# Refining a minibinder against a bacterial DJ-1 family protein

The target, a bacterial DJ-1 family protein: MPTALVILANGFEDIEAMTIIDILRRGDIDVTVAGLESLSITSAHNTTISVTETLADNHDEIFDTVILPGGEPGTTHLENSREVETVIKNHHAQGKLIAAICAAPRVLDKIGIISGKRATSYPAFKEAMTSCNYSEEAVVVDDNLITSRGPATAHQFAFAILENLNSITKVNELKEAMLYNA

The starting binder, 70 residues long: NREEKLARRAELQKQINTLVAISFKLYEMRKESTDPEEKKKLKAELKIVILMIRALRRQFFKVIRELERQ

Computed backbone of the complex, before any changes:
């Protein structure tokens, strides 16, 4: 069973975070949801959720993927965390899948792991994406890097991650089961 | 059968909820502790509980998948 780490900071984007967690768990991915600094995390739209782990509890663990939802101030908190930087660098050095959506791709640019790769972000953060080959596609896949644009692309983003970790067959089965194209 | 799967889902949810409550208490105790040896012990205990929760969640999601195919 492939493993995924989703990192949630206060101010995380509600649709992106929940869509990623929901779709990957439906797709038989072992998803760990870690709070950046706390077990109680409040979304960008003022919903508070509880998780069972913090990033400090698993920062040495290696997952098949690490996933950064967007949102503000959630992305700013991720961007300013040395633990996030360390986790992302360690997974990148081992060739693991790194995925980020909305504002969060700028965190990957700041860390320095997307130089010369194709990537995207929420449009307002294009200017922060100085090192990559910027694309405006809904989801951009470049080897072990997957990026996407915002809340409305969150399903497409999660399905691209699931395809990487599992198969296109599994993705198509899940799309039908979830009435995605209804 | 479906009734057995629903009962198993409910039992797994109860077990998960119990362990989650324990994990929260261990987390708060570790956060409040000022003794390095106590913090180390609590970290180890918390890791065990976290791993148990992960294992139960894997079983829980398997049952959810089976129920959705029906």
């Amino acid at each position: 069973m492939p493993t995924a780490l989703v990192i949630l900071a206060n101010g995380f984007e509600d649709i992106e975070a929940m869509t990623i967690i929901d779709i990957l768990r439906r797709g038989d991915i072992d998803v760990t949801v870690a709070g950046l600094e706390s077990l109680s995390i409040t979304s960008a739209h003022n919903t508070t959720i509880s998780v069972t782990e913090t990033l400090a509890d698993n920062h040495d663990e290696i997952f098949d993927t690490v996933i950064l939802p967007g949102g503000e101030p959630g992305t700013t908190h991720l961007e300013n965390s040395r633990e996030v930087e360390t986790v992302i660098k360690n997974h990148h050095a081992q060739g693991k899948l790194i995925a980020a959506i909305c504002a969060a791709p700028r965190v990957l640019d700041k860390i320095g792991i997307i130089s010369g790769k194709r990537a995207t972000s929420y449009p307002a953060f294009k200017e922060a994406m100085t090192s990559c080959n910027y694309s405006e596609e809904a989801v951009v896949v470049d080897d072990n890097l997957i990026t996407s644009r915002g809340p409305a692309t969150a399903h497409q983003f999660a399905f691209a991650i699931l395809e990487n970790l599992n198969s296109i067959t599994k993705v198509n089965e899940l799309k039908e089961a979830m009435l995605y194209n209804a | 059968n479906r009734e057995e799967k629903l009962a198993r889902r409910a039992e797994l949810q109860k077990q998960i909820n119990t362990l989650v409550a324990i994990s929260f208490k261990l987390y708060e105790m570790r956060k409040e502790s000022t003794d390095p040896e106590e913090k180390k012990k609590l970290k180890a205990e918390l890791k065990i509980v976290i791993l148990m929760i992960r294992a139960l969640r894997r079983q829980f999601f398997k049952v959810i998948r089976e129920l959705e195919r029906q």

Two binder helices lay across a mixed surface. The target offered packing around Leu39, Thr52 and Thr54, acidic side chains at Asp30, Glu53, Asp57 and Glu61, and a basic edge at Arg25 and Arg26. All structures and outcomes here were predicted by computation, not measured in an assay. Each round changed the current lead, the best binder so far, and was compared with it.

## 1. Leu46Lys

The binder's Leu46, on the second helix, only grazed target Asp57. With lysine there, the modelled interaction grew stronger, and the variant became the lead. Lys46 packed and formed a salt bridge with Asp57, and hydrogen-bonded to the backbone of target Thr52. Binder Ser23 also reached that backbone. These gains apparently outweighed binder Arg30 losing its own bridge to Asp57.

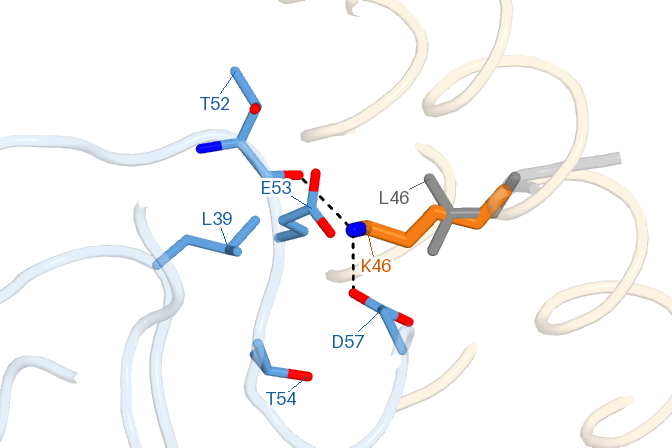
Leu46Lys near target Thr52 and Asp57, with the old side chain gray, the new one orange and target residues blue. Dashes in these pictures mark polar contacts in a single prediction; the text counts only contacts that most of the models share.

## 2. Phe61Asp

Phe61, further along that helix, rested against target Arg25. Aspartate weakened the modelled interaction and was dropped. It made no lasting target contact, and binder Glu68 lost its salt bridge to target Arg26. A ring can lie along an arginine, whereas the short acid probably could not reach it.

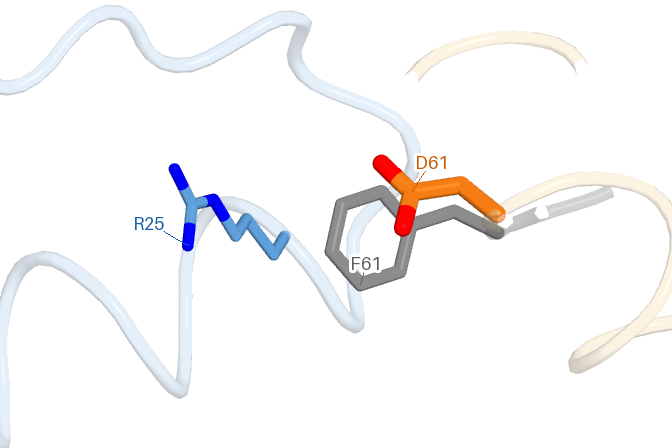
Phe61Asp beside target Arg25.

## 3. Phe24His/Lys46Met

Phe24, on the first helix, packed against target Leu39 and Ser50, while Lys46 engaged target Thr52 and Asp57. The modelled interaction strengthened, and both changes were kept. His24 still met Leu39 but added hydrogen bonds to Ser50 and the target's Val51 backbone, plausibly suiting this partly polar patch. Met46 packed against Leu39 and Asp57, and binder Arg30 regained its bridge. This round alone could not apportion the credit.

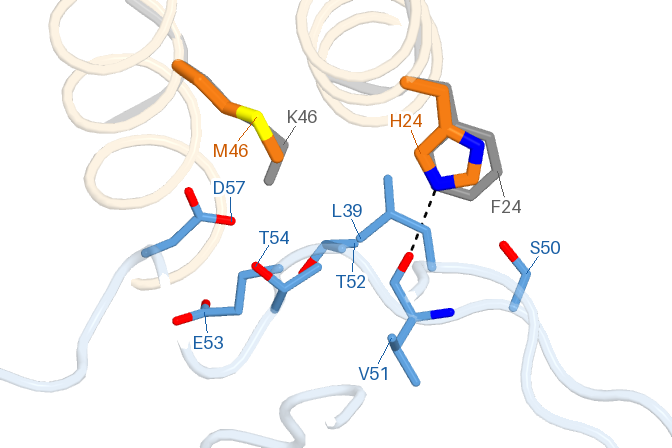
Phe24His/Lys46Met among target Leu39, Ser50, Val51 and Asp57.

## 4. Arg58Glu

The second helix's Arg58 lay against target Met1 and Asp30, forming a salt bridge with the latter. Glutamate made the modelled interaction much weaker, leaving the lead in place. No reliable binding arrangement emerged, likely because the charge reversal set one acid against another.

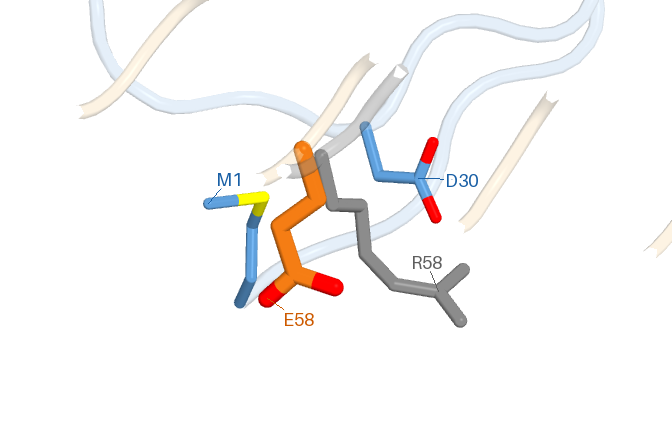
Arg58Glu near target Met1 and Asp30.

## 5. Val20Thr

Val20, on the first helix, packed against target Thr52. Threonine gave a stronger modelled interaction and was carried forward. Similar in shape to valine, it packed against the same residue with no new hydrogen bond, so the contacts did not explain the gain.

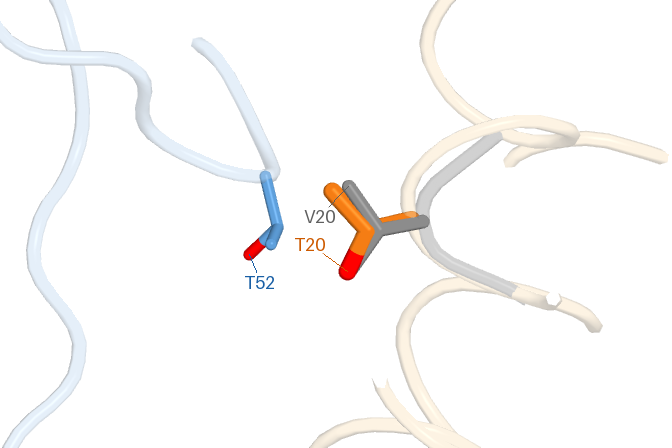
Val20Thr beside target Thr52.

## 6. Lys47Met

Lys47, on the second helix, formed a salt bridge with target Glu61 and a hydrogen bond to the target's Asp57 backbone. The modelled interaction weakened with methionine, so lysine stayed. Met47 merely brushed Asp57, and binder Met46 slipped off target Leu39. Losing the amine that served both polar contacts was the likely cost.

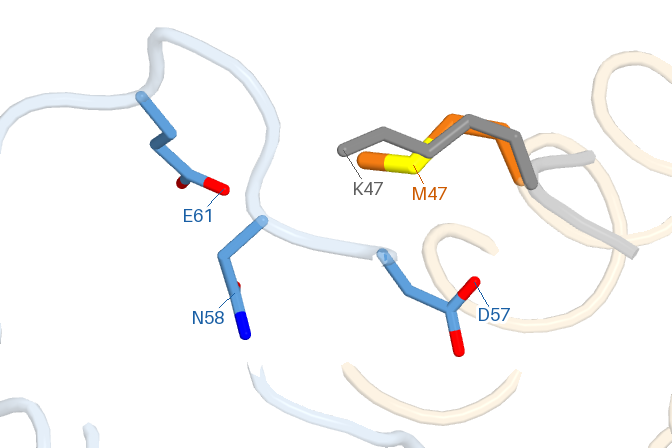
Lys47Met near target Asp57 and Glu61.

## 7. Met46Gly/Arg57Leu

Met46 packed against target Leu39, and the binder's Arg57 sat near the similarly charged target Arg25. This pair was discarded after a large drop in the modelled interaction. Gly46 held no contact and Leu57 hardly reached Arg25. Binder Ser23 and Lys47 lost their backbone hydrogen bonds, though Ile50 shifted onto target Thr52 and Glu68 bridged to target Arg26. Glycine may have removed packing and loosened the helix, but neither change was isolated.

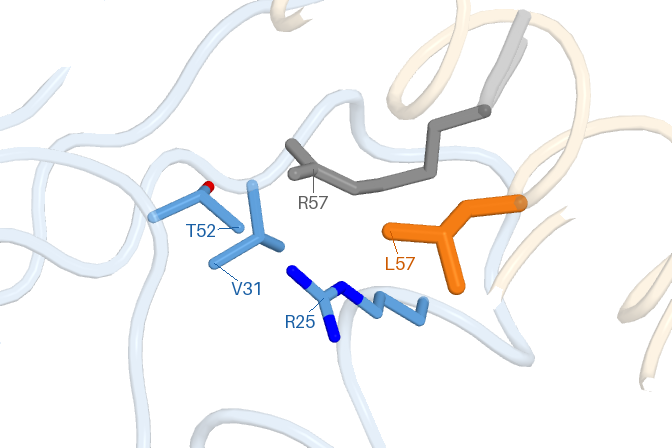
Arg57Leu near target Arg25, Val31 and Thr52.

## 8. Lys43Phe/Arg57Lys

Lys43, on the second helix, just skimmed target Ala56, while Arg57 faced target Arg25. The modelled interaction came out weaker, and neither change was kept. Phe43 packed against target Asp57, and Lys57 preserved the like-charge pairing. Binder His24 lost its bond to target Ser50 and Met46 left target Leu39, suggesting a disturbed fit.

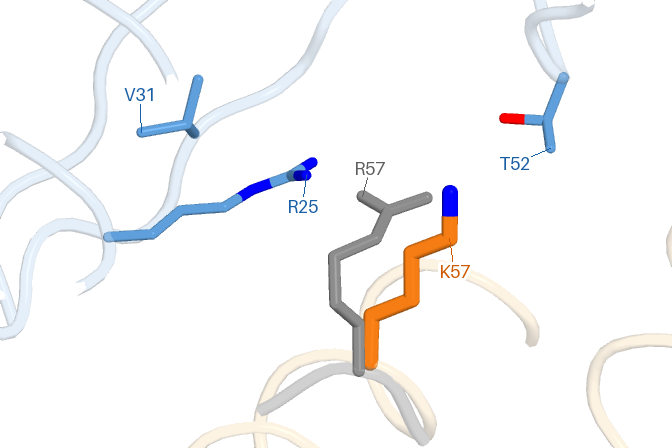
Arg57Lys near target Arg25, Val31 and Thr52.

## 9. Met46Lys

Position 46, where methionine contacted target Leu39, returned to lysine. The modelled interaction was essentially unchanged, and Met46 remained. Lysine recovered its contacts with target Thr52 and Asp57, again at the expense of binder Arg30's bridge. The two long side chains seemed to offer equivalent trades, pointing to His24 as the likelier source of the gain in round 3.

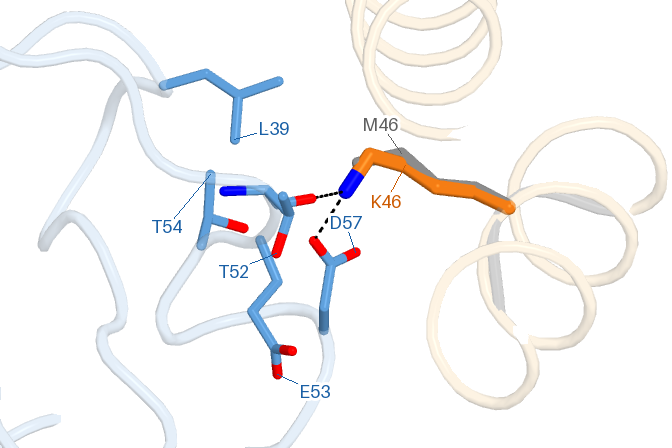
Met46Lys among target Leu39, Thr52 and Asp57.

## 10. Lys43Phe

Lys43, with its glancing contact to target Ala56, was now replaced on its own. Phenylalanine weakened the modelled interaction and was set aside. The ring again met target Asp57 while binder Met46 lost target Leu39. Removing a positive charge near an acidic surface may have hurt, and this change could account for the decline in round 8.

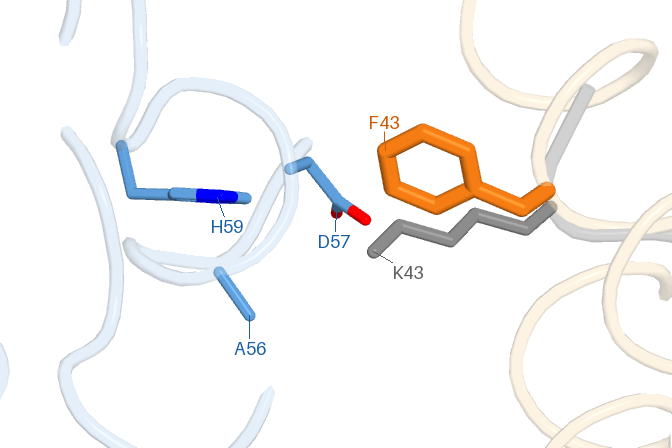
Lys43Phe near target Ala56, Asp57 and His59.

## 11. Lys43Tyr/Arg58Gln

Lys43 bordered target Ala56, and Arg58 paired with target Asp30 beside Met1. A far weaker modelled interaction ruled out this variant. Gln58 kept the packing but offered Asp30 a hydrogen bond in place of a salt bridge. Tyr43 made only glancing contacts, while binder Arg30 lost its bridge and Met46 its Leu39 packing. Both lost positive charges may have mattered.

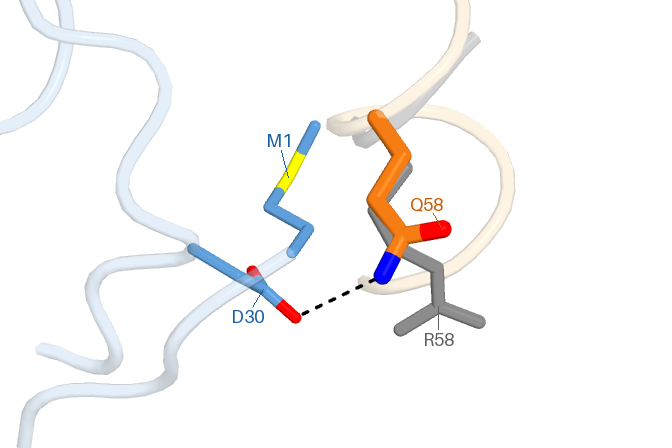
Arg58Gln near target Met1 and Asp30.

## 12. Tyr27Met/Met46Asn

Tyr27, on the first helix, packed against target Leu39 and Thr54 and hydrogen-bonded to the target's Glu37 backbone. Met46 also touched Leu39. The modelled interaction weakened sharply, and the lead stood. The variant could not be placed with confidence, perhaps because both changes eroded the packing around Leu39.

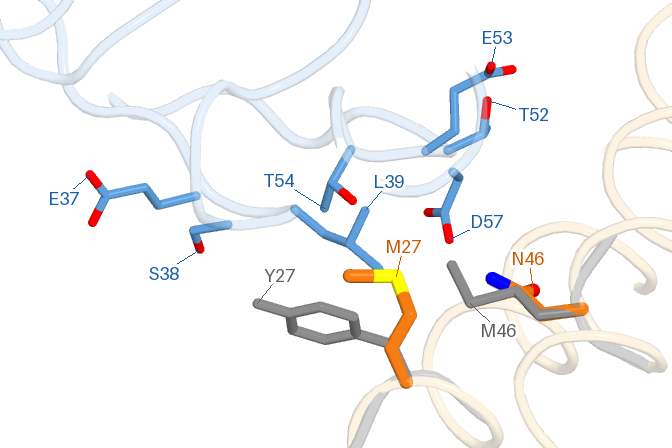
Tyr27Met/Met46Asn laid onto the lead's pose, near target Glu37, Leu39 and Thr54.

## 13. Lys47Ile/Arg65Lys

Lys47 engaged target Asp57 and Glu61, while Arg65, late in the second helix, packed and formed a salt bridge with target Asp28. Together the changes left the modelled interaction much weaker and were rejected. Ile47 scarcely touched Asp57, and binder Met46 lost target Leu39. Lys65 kept the bridge and bonded to the target's Arg26 backbone, but approached the like charge of target Lys170. Round 6 suggested that losing Lys47 explained at least part of the drop.

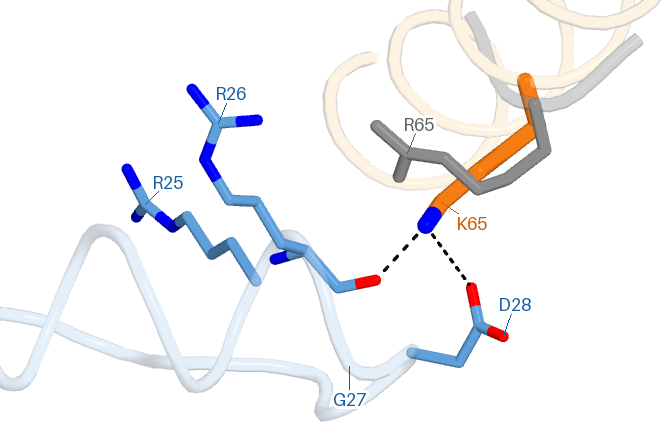
Arg65Lys near target Arg26 and Asp28.

## 14. Ile53Pro

Ile53 packed against target Thr52 from the middle of the second helix. With proline, the modelled interaction became far weaker, so isoleucine was retained. No dependable pose was found. Proline lacks the backbone hydrogen that a helix needs and probably distorted this one.

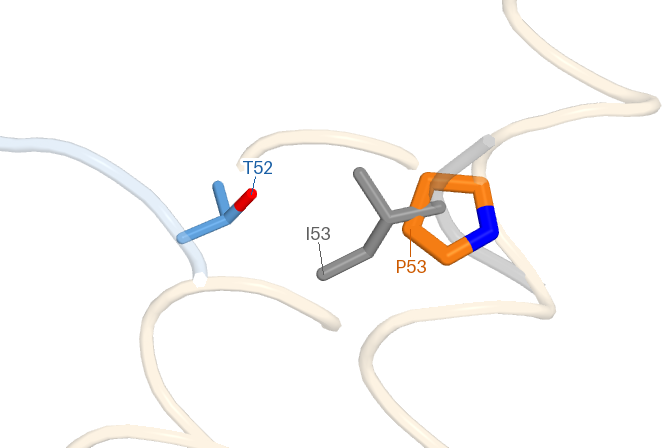
Ile53Pro laid onto the lead's pose, beside target Thr52.

## 15. Tyr27Trp/Lys43Val

Tyr27 contacted target Glu37, Leu39 and Thr54, and Lys43 lightly touched target Ala56. The modelled interaction fell steeply, and the lead was again retained. The variant's placement was uncertain. Tryptophan, like methionine earlier, lacked tyrosine's hydroxyl and shape, but losing Lys43 could also have contributed.

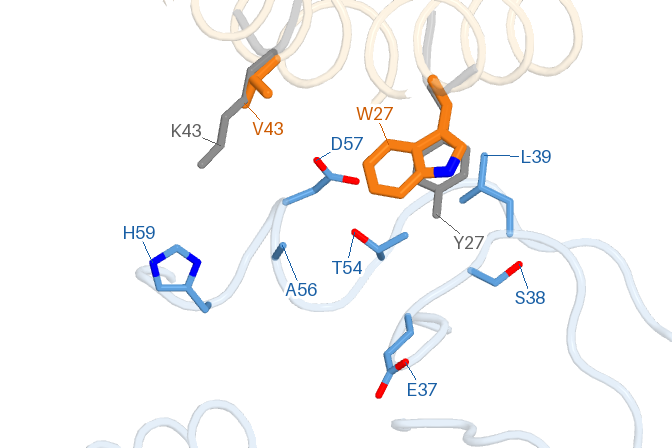
Tyr27Trp/Lys43Val laid onto the lead's pose, near target Glu37, Leu39 and Ala56.

## 16. Glu68Asp

Glu68, near the binder's C-terminus, had no persistent target contact in the lead. Aspartate left the modelled interaction about the same and was not adopted. It too stayed clear of the target, which probably explained the tolerance, although binder Met46 gained packing against target Asp57.

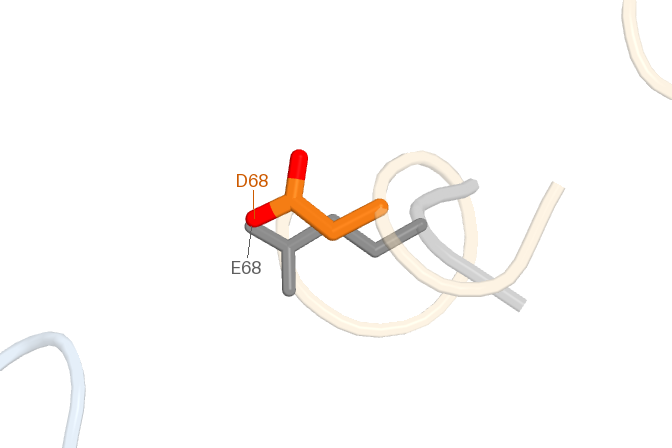
Glu68Asp, with no target residue close enough to be drawn.

## What this target wants from a binder

The best design was the lead from round 5, carrying Val20Thr/Phe24His/Leu46Met. Its interface was confidently modelled, and its predicted interaction was far stronger than the starting binder's.

The final sequence: NREEKLARRAELQKQINTLTAISHKLYEMRKESTDPEEKKKLKAEMKIVILMIRALRRQFFKVIRELERQ

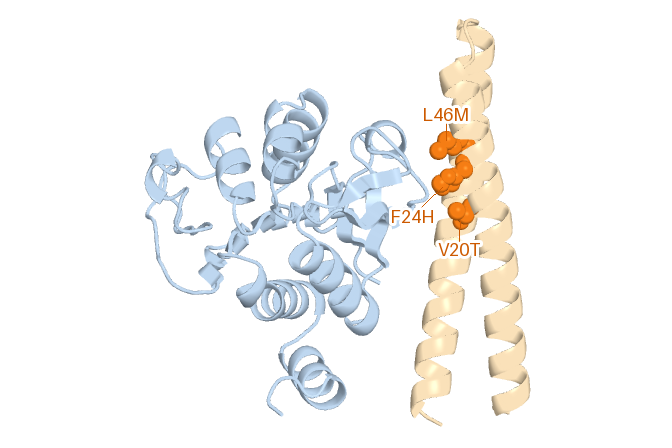
The final complex, with the target pale blue, the binder pale orange and the side chains that differ from the start as orange spheres.

The predictions favored positive side chains facing the target's acids. The clearest cases were binder Arg58 at target Asp30 and binder Lys47 at target Glu61. Binder Arg30, Arg54 and Arg65 supplied further salt bridges, though none was tested alone.

Around target Leu39 and Thr52, they favored packing combined with hydrogen bonding: threonine at binder position 20, histidine at 24, tyrosine at 27 and a long methionine or lysine at 46. The evidence for Tyr27 came only from paired changes. Binder Ile53 packed against target Thr52, and Phe61 was preferred to aspartate against target Arg25.

The predictions argued against acids at binder positions 58 and 61, hydrophobic replacements for Lys43 or Lys47, and proline within the second helix. Variants with a small residue at 46 also fared poorly, though always alongside another change.